Nanobody variants against a bacterial ArsR family transcriptional regulator

The starting design was a nanobody that sat across a loop of a bacterial ArsR family transcriptional regulator. Every structure and binding outcome described here came from computational prediction, not measurement.

Target sequence: MDQVEVFKALSNKTRLMILQWLKEPELHFPPQDRDMKEVGVCVGQIHCKAQLTQSTISEYLSILQRSGLIESTRIGQWTYYKRNEAACLEFKQLIETSI

Starting nanobody: EVQLVESGGGVVQPGGSLRLSCAASGFTISDYAMYWYRQAAGIERELIASIGSDGQSRYVDSVKGRFTISRDNSENTMYLQMNSLRAEDTGLYYCATGLMIGPLLKNVWGQGTLVTVSS

Here is the predicted structure of the unmutated complex.
Amino acid sequence: MDQVEVFKALSNKTRLMILQWLKEPELHFPPQDRDMKEVGVCVGQIHCKAQLTQSTISEYLSILQRSGLIESTRIGQWTYYKRNEAACLEFKQLIETSI
Amino acid sequence: EVQLVESGGGVVQPGGSLRLSCAASGFTISDYAMYWYRQAAGIERELIASIGSDGQSRYVDSVKGRFTISRDNSENTMYLQMNSLRAEDTGLYYCATGLMIGPLLKNVWGQGTLVTVSS
């Protein structure tokens, strides 16, 4: 885990909110065609909830993905994003031990 | 035409049981994640259970152990078995899914079936 990249990725209110939504996605997003815990939330749903431009949301998701905090799955022409639970656990443990 | 129709709601005493049905038409439920929501008076709909296309079910903590989501692919119908009902379970119960229609994900909702838990 690149700790600095993770902190940089989370130093934005919307990117932090996206990660929080993806922690319990079925509580934050309306129904979709694929299981949200298994493959993640469709990018269109994330865009709609965030109420920002598609290009801004794509950039934010790219930043979160490069940090290792989220993963993508492509099925057909659609992309879904979910939390990388192993990476998030590693980061949580870092916070606990380094404070 | 895509449609979801709930049934099986009614009045039941605390501790009782009900089984809700969600009959689907216009699509094959085994291809989709399917969901149960409930709405108590004056609050937003809340997710209570879901079942993925792989058959894995998920529940919120308040219903875990009491409710069971399932589906019968041959009848194209999803079910919610509700046991040990409590007054707080009173509300309008909806089934739902999302369908890809052109470039958009469209939410599909049933009309709801009313469950009243009262003595």
């Amino acid at each position: 885990m690149d700790q600095v990249e993770v902190f940089k990725a989370l130093s934005n209110k919307t990117r932090l909110m996206i990660l929080q939504w993806l922690k319990e996605p079925e509580l934050h997003f309306p129904p979709q065609d694929r299981d949200m815990k298994e493959v993640g939330v469709c990018v269109g749903q994330i865009h709609c909830k965030a109420q920002l431009t598609q290009s801004t949301i794509s950039e934010y998701l790219s930043i979160l993905q490069r940090s290792g905090l989220i993963e993508s799955t492509r099925i057909g022409q659609w992309t879904y994003y979910k939390r990388n639970e192993a990476a998030c656990l590693e980061f949580k443990q870092l916070i606990e031990t380094s404070i | 035409e895509v449609q979801l129709v709930e049934s099986g709601g009614g009045v039941v005493q605390p501790g009782g049981s009900l089984r809700l049905s969600c009959a689907a038409s216009g699509f094959t439920i085994s291809d989709y994640a399917m969901y149960w929501y409930r709405q108590a008076a004056g609050i937003e709909r809340e997710l209570i259970a879901s079942i993925g296309s792989d058959g894995q079910s998920r529940y919120v903590d308040s219903v875990k152990g009491r409710f069971t989501i399932s589906r019968d692919n041959s009848e194209n119908t999803m079910y919610l078995q509700m046991n040990s009902l409590r007054a707080e379970d009173t509300g309008l119960y909806y089934c739902a899914t999302g369908l890809m229609i052109g470039p958009l994900l469209k939410n599909v909702w049933g009309q709801g079936t009313l469950v009243t838990v009262s003595s």

Numbering is sequential along each chain, not by an antibody scheme. Binder Y35, Y37, A96 and W109 surrounded target P31, while binder A33 hydrogen bonded with target D33, backbone to backbone. In CDR2, S50 hydrogen bonded to target E26 and R58 formed a salt bridge with target D35. In CDR3, M100 reached target W78. Each mutant carried swaps in the binder and was compared with the reference, the best design up to that point.

G98N, in CDR3, reduced predicted binding. The glycine had only grazed target P31, Q32 and D33, and the mutant could not be placed reliably. A side chain may have crowded the target loop.

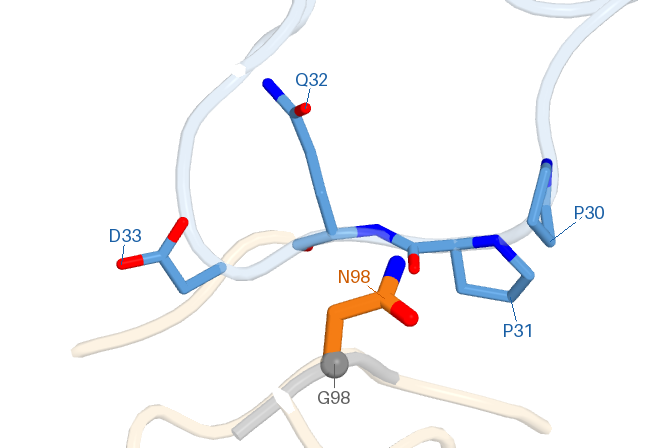
G98N overlaid on the reference pose beside target P31, Q32 and D33, with the old side chain gray, the new one orange and target residues blue. These views use one predicted model apiece and draw its polar contacts as dashes; the text goes by what most predictions agree on, which may be fewer bonds.

G52S, in CDR2, improved predicted binding and became the reference. Glycine had scarcely reached target D35, whereas serine rested against it, probably filling a small gap. Binder D54 also no longer sat near the like charge of that aspartate.

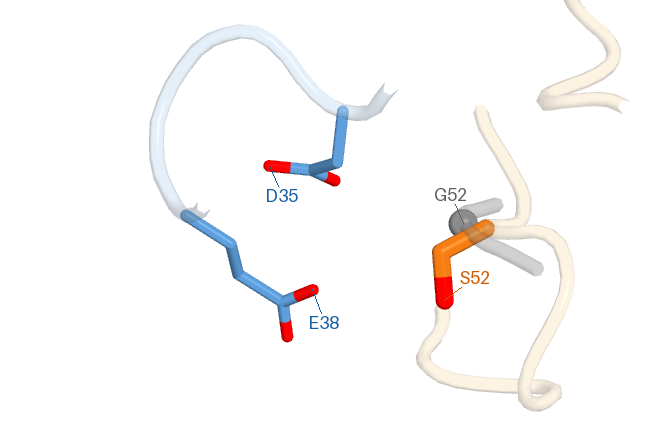
G52S with target D35 and E38.

R58K, in CDR2, was strongly disfavored by the calculation. Arginine had formed salt bridges with target D35 and E38 and lain against target K37, while lysine gave no dependable pose. Since the charge was retained, arginine's reach and broad hydrogen bonding group probably mattered.

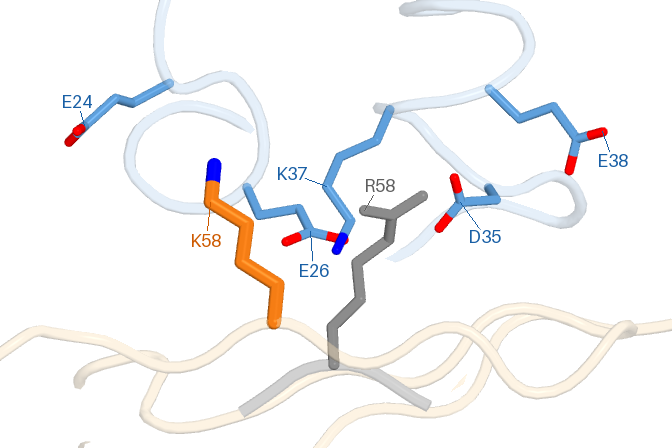
R58K among target E26, D35, K37 and E38.

With N107V, in CDR3, the modelled interface improved, and the swap was kept. Asparagine had touched target P30 and hydrogen bonded to the backbone of target P31. Valine instead lay against P31, suggesting that nonpolar contact with the proline ring outweighed that bond. Binder R58 also gained a salt bridge to target E26.

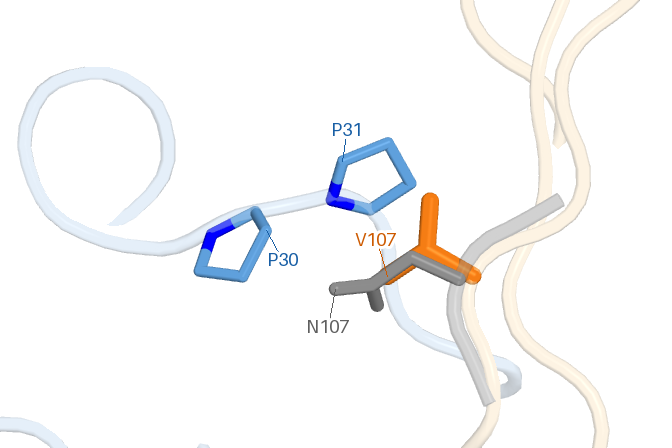
N107V beside target P30 and P31.

Combining A33R in CDR1 with G102W in CDR3 greatly reduced predicted binding. A33 had paired with the backbone of target D33, and G102 had brushed target Q77 and W78. No reliable pose emerged, and either bulky replacement could have obstructed the approach.

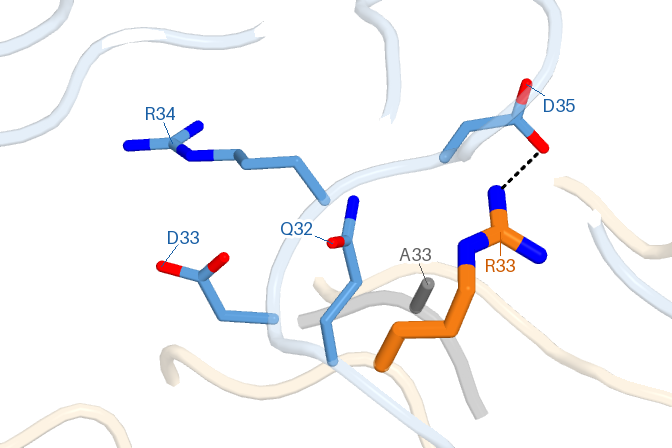
A33R with target Q32, D33, R34 and D35.

The calculation strongly disfavored R58V together with the CDR3 swap T97R. R58 had bridged to target E26 and D35, whereas T97 had only skimmed target P31 and Q32. The mutant's placement was uncertain. Valine cannot form salt bridges, but its effect was not separated from that of the larger residue at 97.

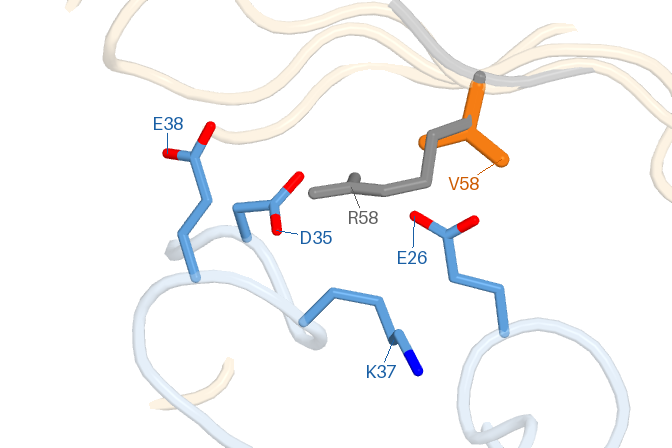
R58V overlaid on the reference pose near target E26, D35, K37 and E38.

Q56R in CDR2 and M100R in CDR3 together improved predicted binding, and both were carried forward. Position 56 kept its contact with target E38 and added a salt bridge, while binder D54 was no longer close to that glutamate. Methionine 100 had lain against target D33, C42 and W78. Arginine retained the W78 contact, formed a salt bridge with D33 and hydrogen bonded to target Y80. Both positive charges plausibly suited the acidic loop, though neither was tested alone.

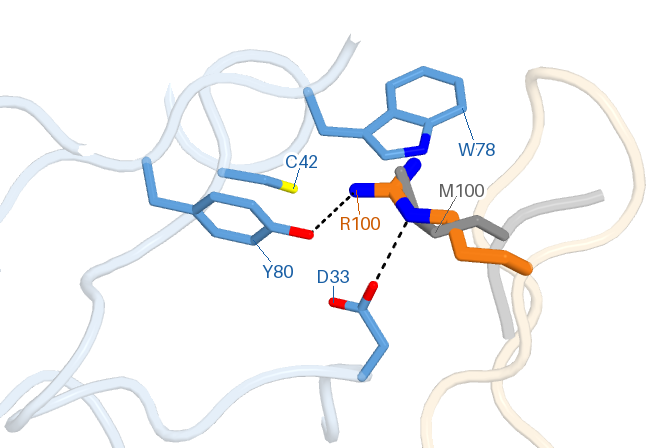
M100R with target D33, C42, W78 and Y80.

G98L sharply reduced predicted binding. In this reference, the glycine backbone hydrogen bonded to that of target D33. Leucine left no trustworthy pose, probably because so close an approach allowed no room for a side chain.

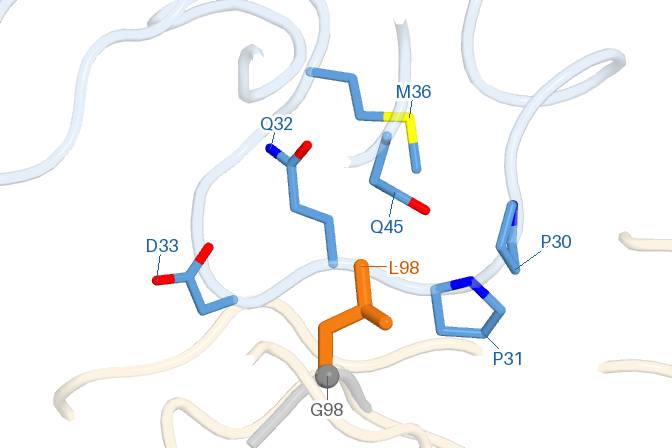
G98L overlaid on the reference pose near target P31, Q32, D33 and M36.

With G102H, the modelled interface deteriorated. Histidine, like glycine, made only glancing contact with target W78, so local contacts did not explain the result. Elsewhere, binder Y35 gained contact with target Q32, but binder R100 lost its hydrogen bond to target Y80 and approached the like charge of target R34, a possible indirect cost.

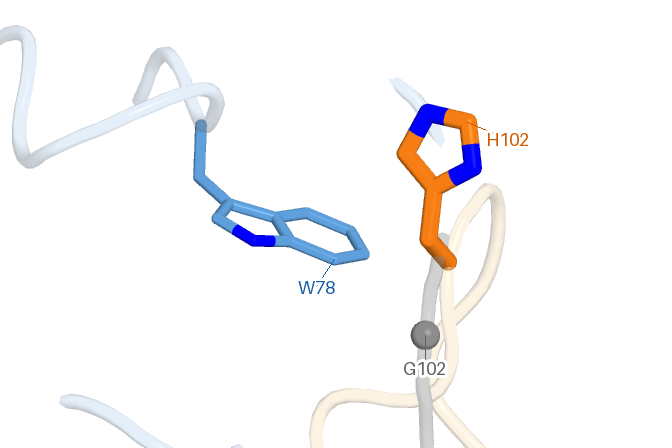
G102H beside target W78.

R58A with the CDR3 swap L105S was heavily disfavored by the calculation, and the nanobody adopted a different pose. Alanine touched target L27 in place of arginine's salt bridges to target E26 and D35. Position 105 exchanged packing against target Q32, D33 and Q45 for a backbone hydrogen bond with D33. Losing arginine was a likely cause, given R58K, although this pair did not isolate it.

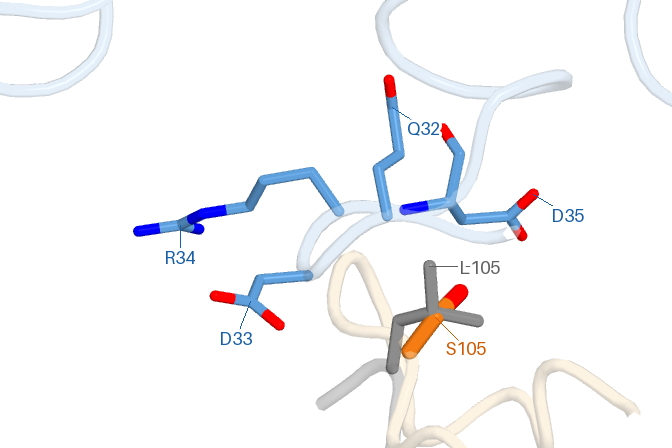
L105S near target Q32, D33, R34 and D35, with the reference binder overlaid on the mutant's pose.

Predicted binding was greatly reduced by R58Y, which yielded no credible pose. Tyrosine offered bulk and a hydroxyl, but apparently could not replace arginine's charge pairing with target E26 and D35.

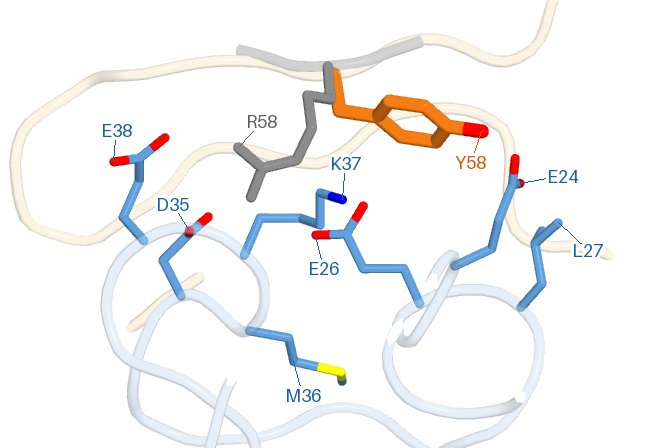
R58Y overlaid on the reference pose among target E26, D35, K37 and E38.

G98R was strongly disfavored by the calculation. Where glycine had paired with the backbone of target D33, the arginine mutant could not be positioned with confidence. Even a complementary charge did not help, which pointed again to a lack of space.

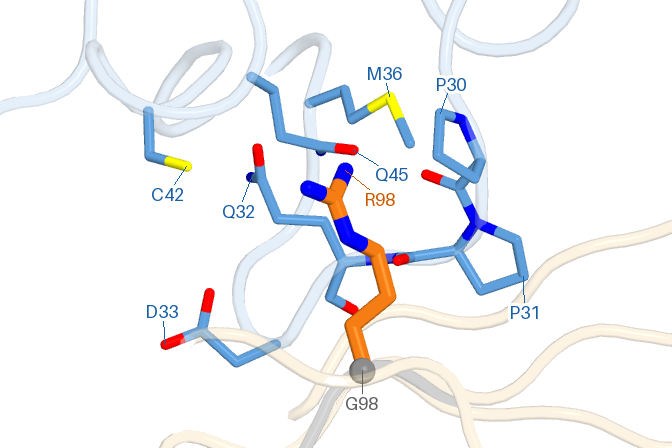
G98R overlaid on the reference pose near target P31, Q32, D33 and Q45.

With S50W in CDR2 and R100T, the modelled interface deteriorated markedly. Tryptophan lay against target E26 without serine's hydrogen bond. Threonine still touched target W78, but made a hydrogen bond to target D33 instead of a salt bridge. Binder R58 lost its bridges to target E26 and D35 and neared the positive target K37, and binder Y35 left target M36. The weaker charge pairing probably mattered, and either swap could have contributed.

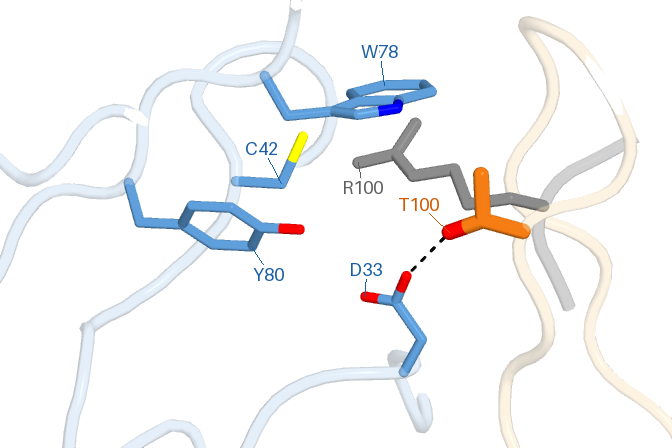
R100T with target D33, C42, W78 and Y80.

G102V plus V107L greatly reduced predicted binding. G102 had lightly touched target W78, and V107 had rested on target P31. Both swaps added bulk, but without a reliable pose the cause remained unclear.

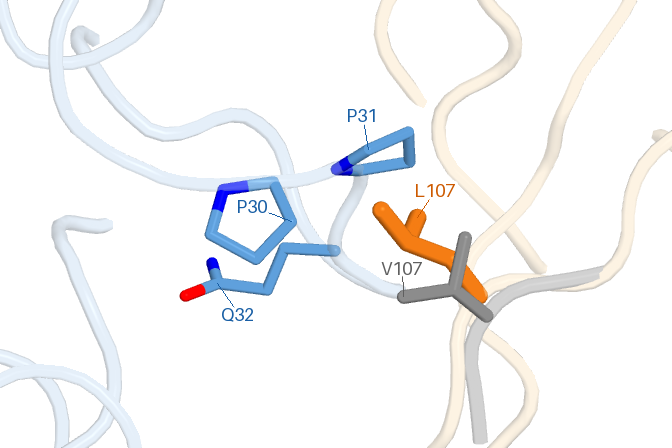
V107L overlaid on the reference pose beside target P30, P31 and Q32.

D54S in CDR2, paired with L105S, was favored by the calculation and gave the new reference. Aspartate 54 had made no steady target contact, whereas serine hydrogen bonded to target E38, as binder S52 now did too. Position 105 traded leucine's packing against target Q32, D33 and Q45 for a backbone hydrogen bond with Q45. Binder A33 gained contact with target D35 and binder P103 with target W78, while binder W109 left target P31. Removing a negative charge near the acidic loop may have helped, but the credit belonged to the pair.

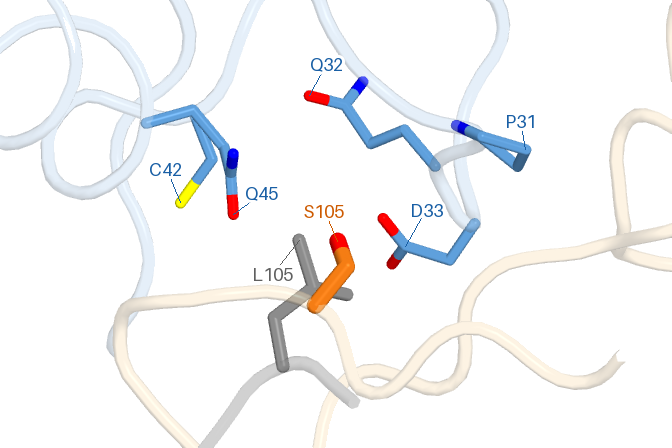
L105S among target Q32, D33, C42 and Q45.

Y32R in CDR1 with R100Y reduced predicted binding substantially. Binder Y32 had leaned on target D33, which its replacement hardly reached. Tyrosine 100 contacted target Q32, D33, C42 and W78 but could not keep the salt bridge to D33. Binder G98 lost its backbone bond, and binder P103 and L104 parted from target W78 and Q45 respectively, suggesting a less well seated CDR3, although binder W109 regained target P31.

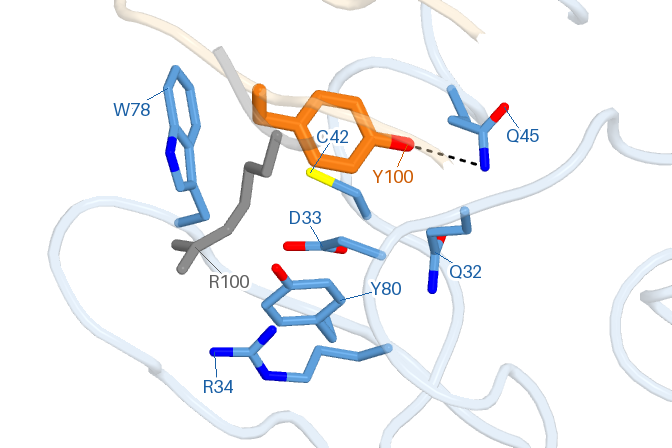
R100Y with target Q32, D33, C42 and W78.

The modelled interface deteriorated sharply with S52T and the CDR3 swap P103G. Threonine touched target D35 and E38, but binder positions 52 and 54 both lost their hydrogen bonds to E38. Glycine kept little of proline's contact with target W78. Binder A33 and L104 also lost contact with target D35 and Q45 respectively, while binder W109 returned to target P31. The added methyl group, a more flexible CDR3 or both may have been responsible.

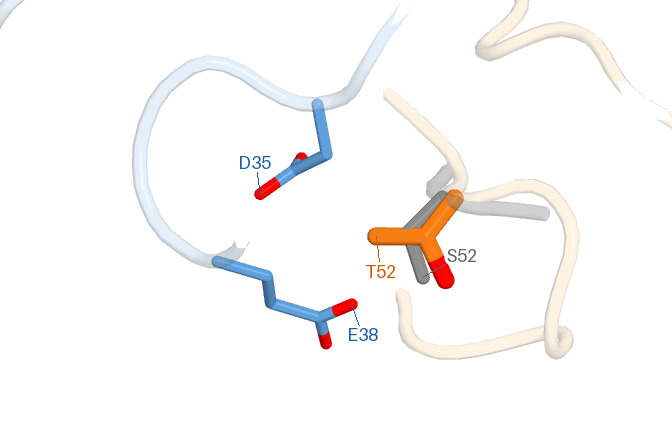
S52T beside target D35 and E38.

The best design overall carried G52S, D54S, Q56R, M100R, L105S and N107V. Its predicted binding was greatly improved over the start, and its interface was modelled with confidence.

Final nanobody: EVQLVESGGGVVQPGGSLRLSCAASGFTISDYAMYWYRQAAGIERELIASISSSGRSRYVDSVKGRFTISRDNSENTMYLQMNSLRAEDTGLYYCATGLRIGPLSKVVWGQGTLVTVSS

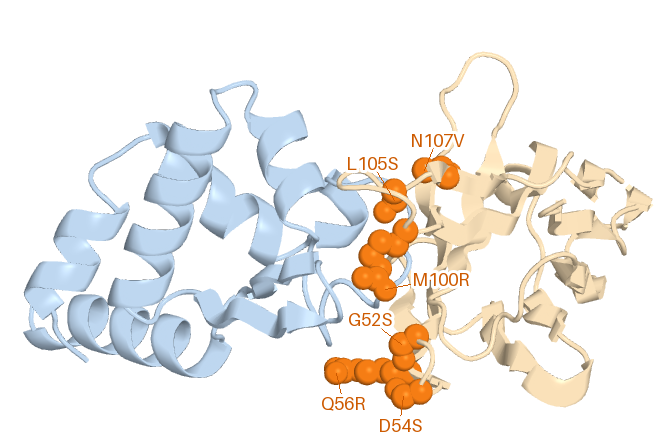
The final complex, with the target pale blue, the binder pale orange and side chains that differ from the start as orange spheres.

The predictions favored a binder that followed the backbone of the target's P31 to E38 loop and complemented its acidic side chains. Binder A33 and G98 paired with the backbone of target D33, while binder Y35, Y37, A96 and V107 gave target P31 an aromatic and nonpolar surround. Arginine was preferred at binder position 58, bridging target E26 and D35. Arginines at 56 and 100 were favored as a pair, though only R100, against target D33 and W78, featured in the final contacts. Small hydroxyl side chains suited CDR2, with S50 facing target E26, and S52 and S54 facing target E38. Binder P103, L104 and S105 extended the interface over target W78, C48 and Q45.

The clearest things to avoid, on these predictions, were adding a side chain at binder position 98 and replacing R58, even with lysine. Glycine was also preferred at 102, although only histidine was tested there alone. Swaps at binder positions 32, 33, 50, 97 and 103, along with S52T, V107L and replacements of R100, were disfavored only in pairs, so their individual costs remained unresolved.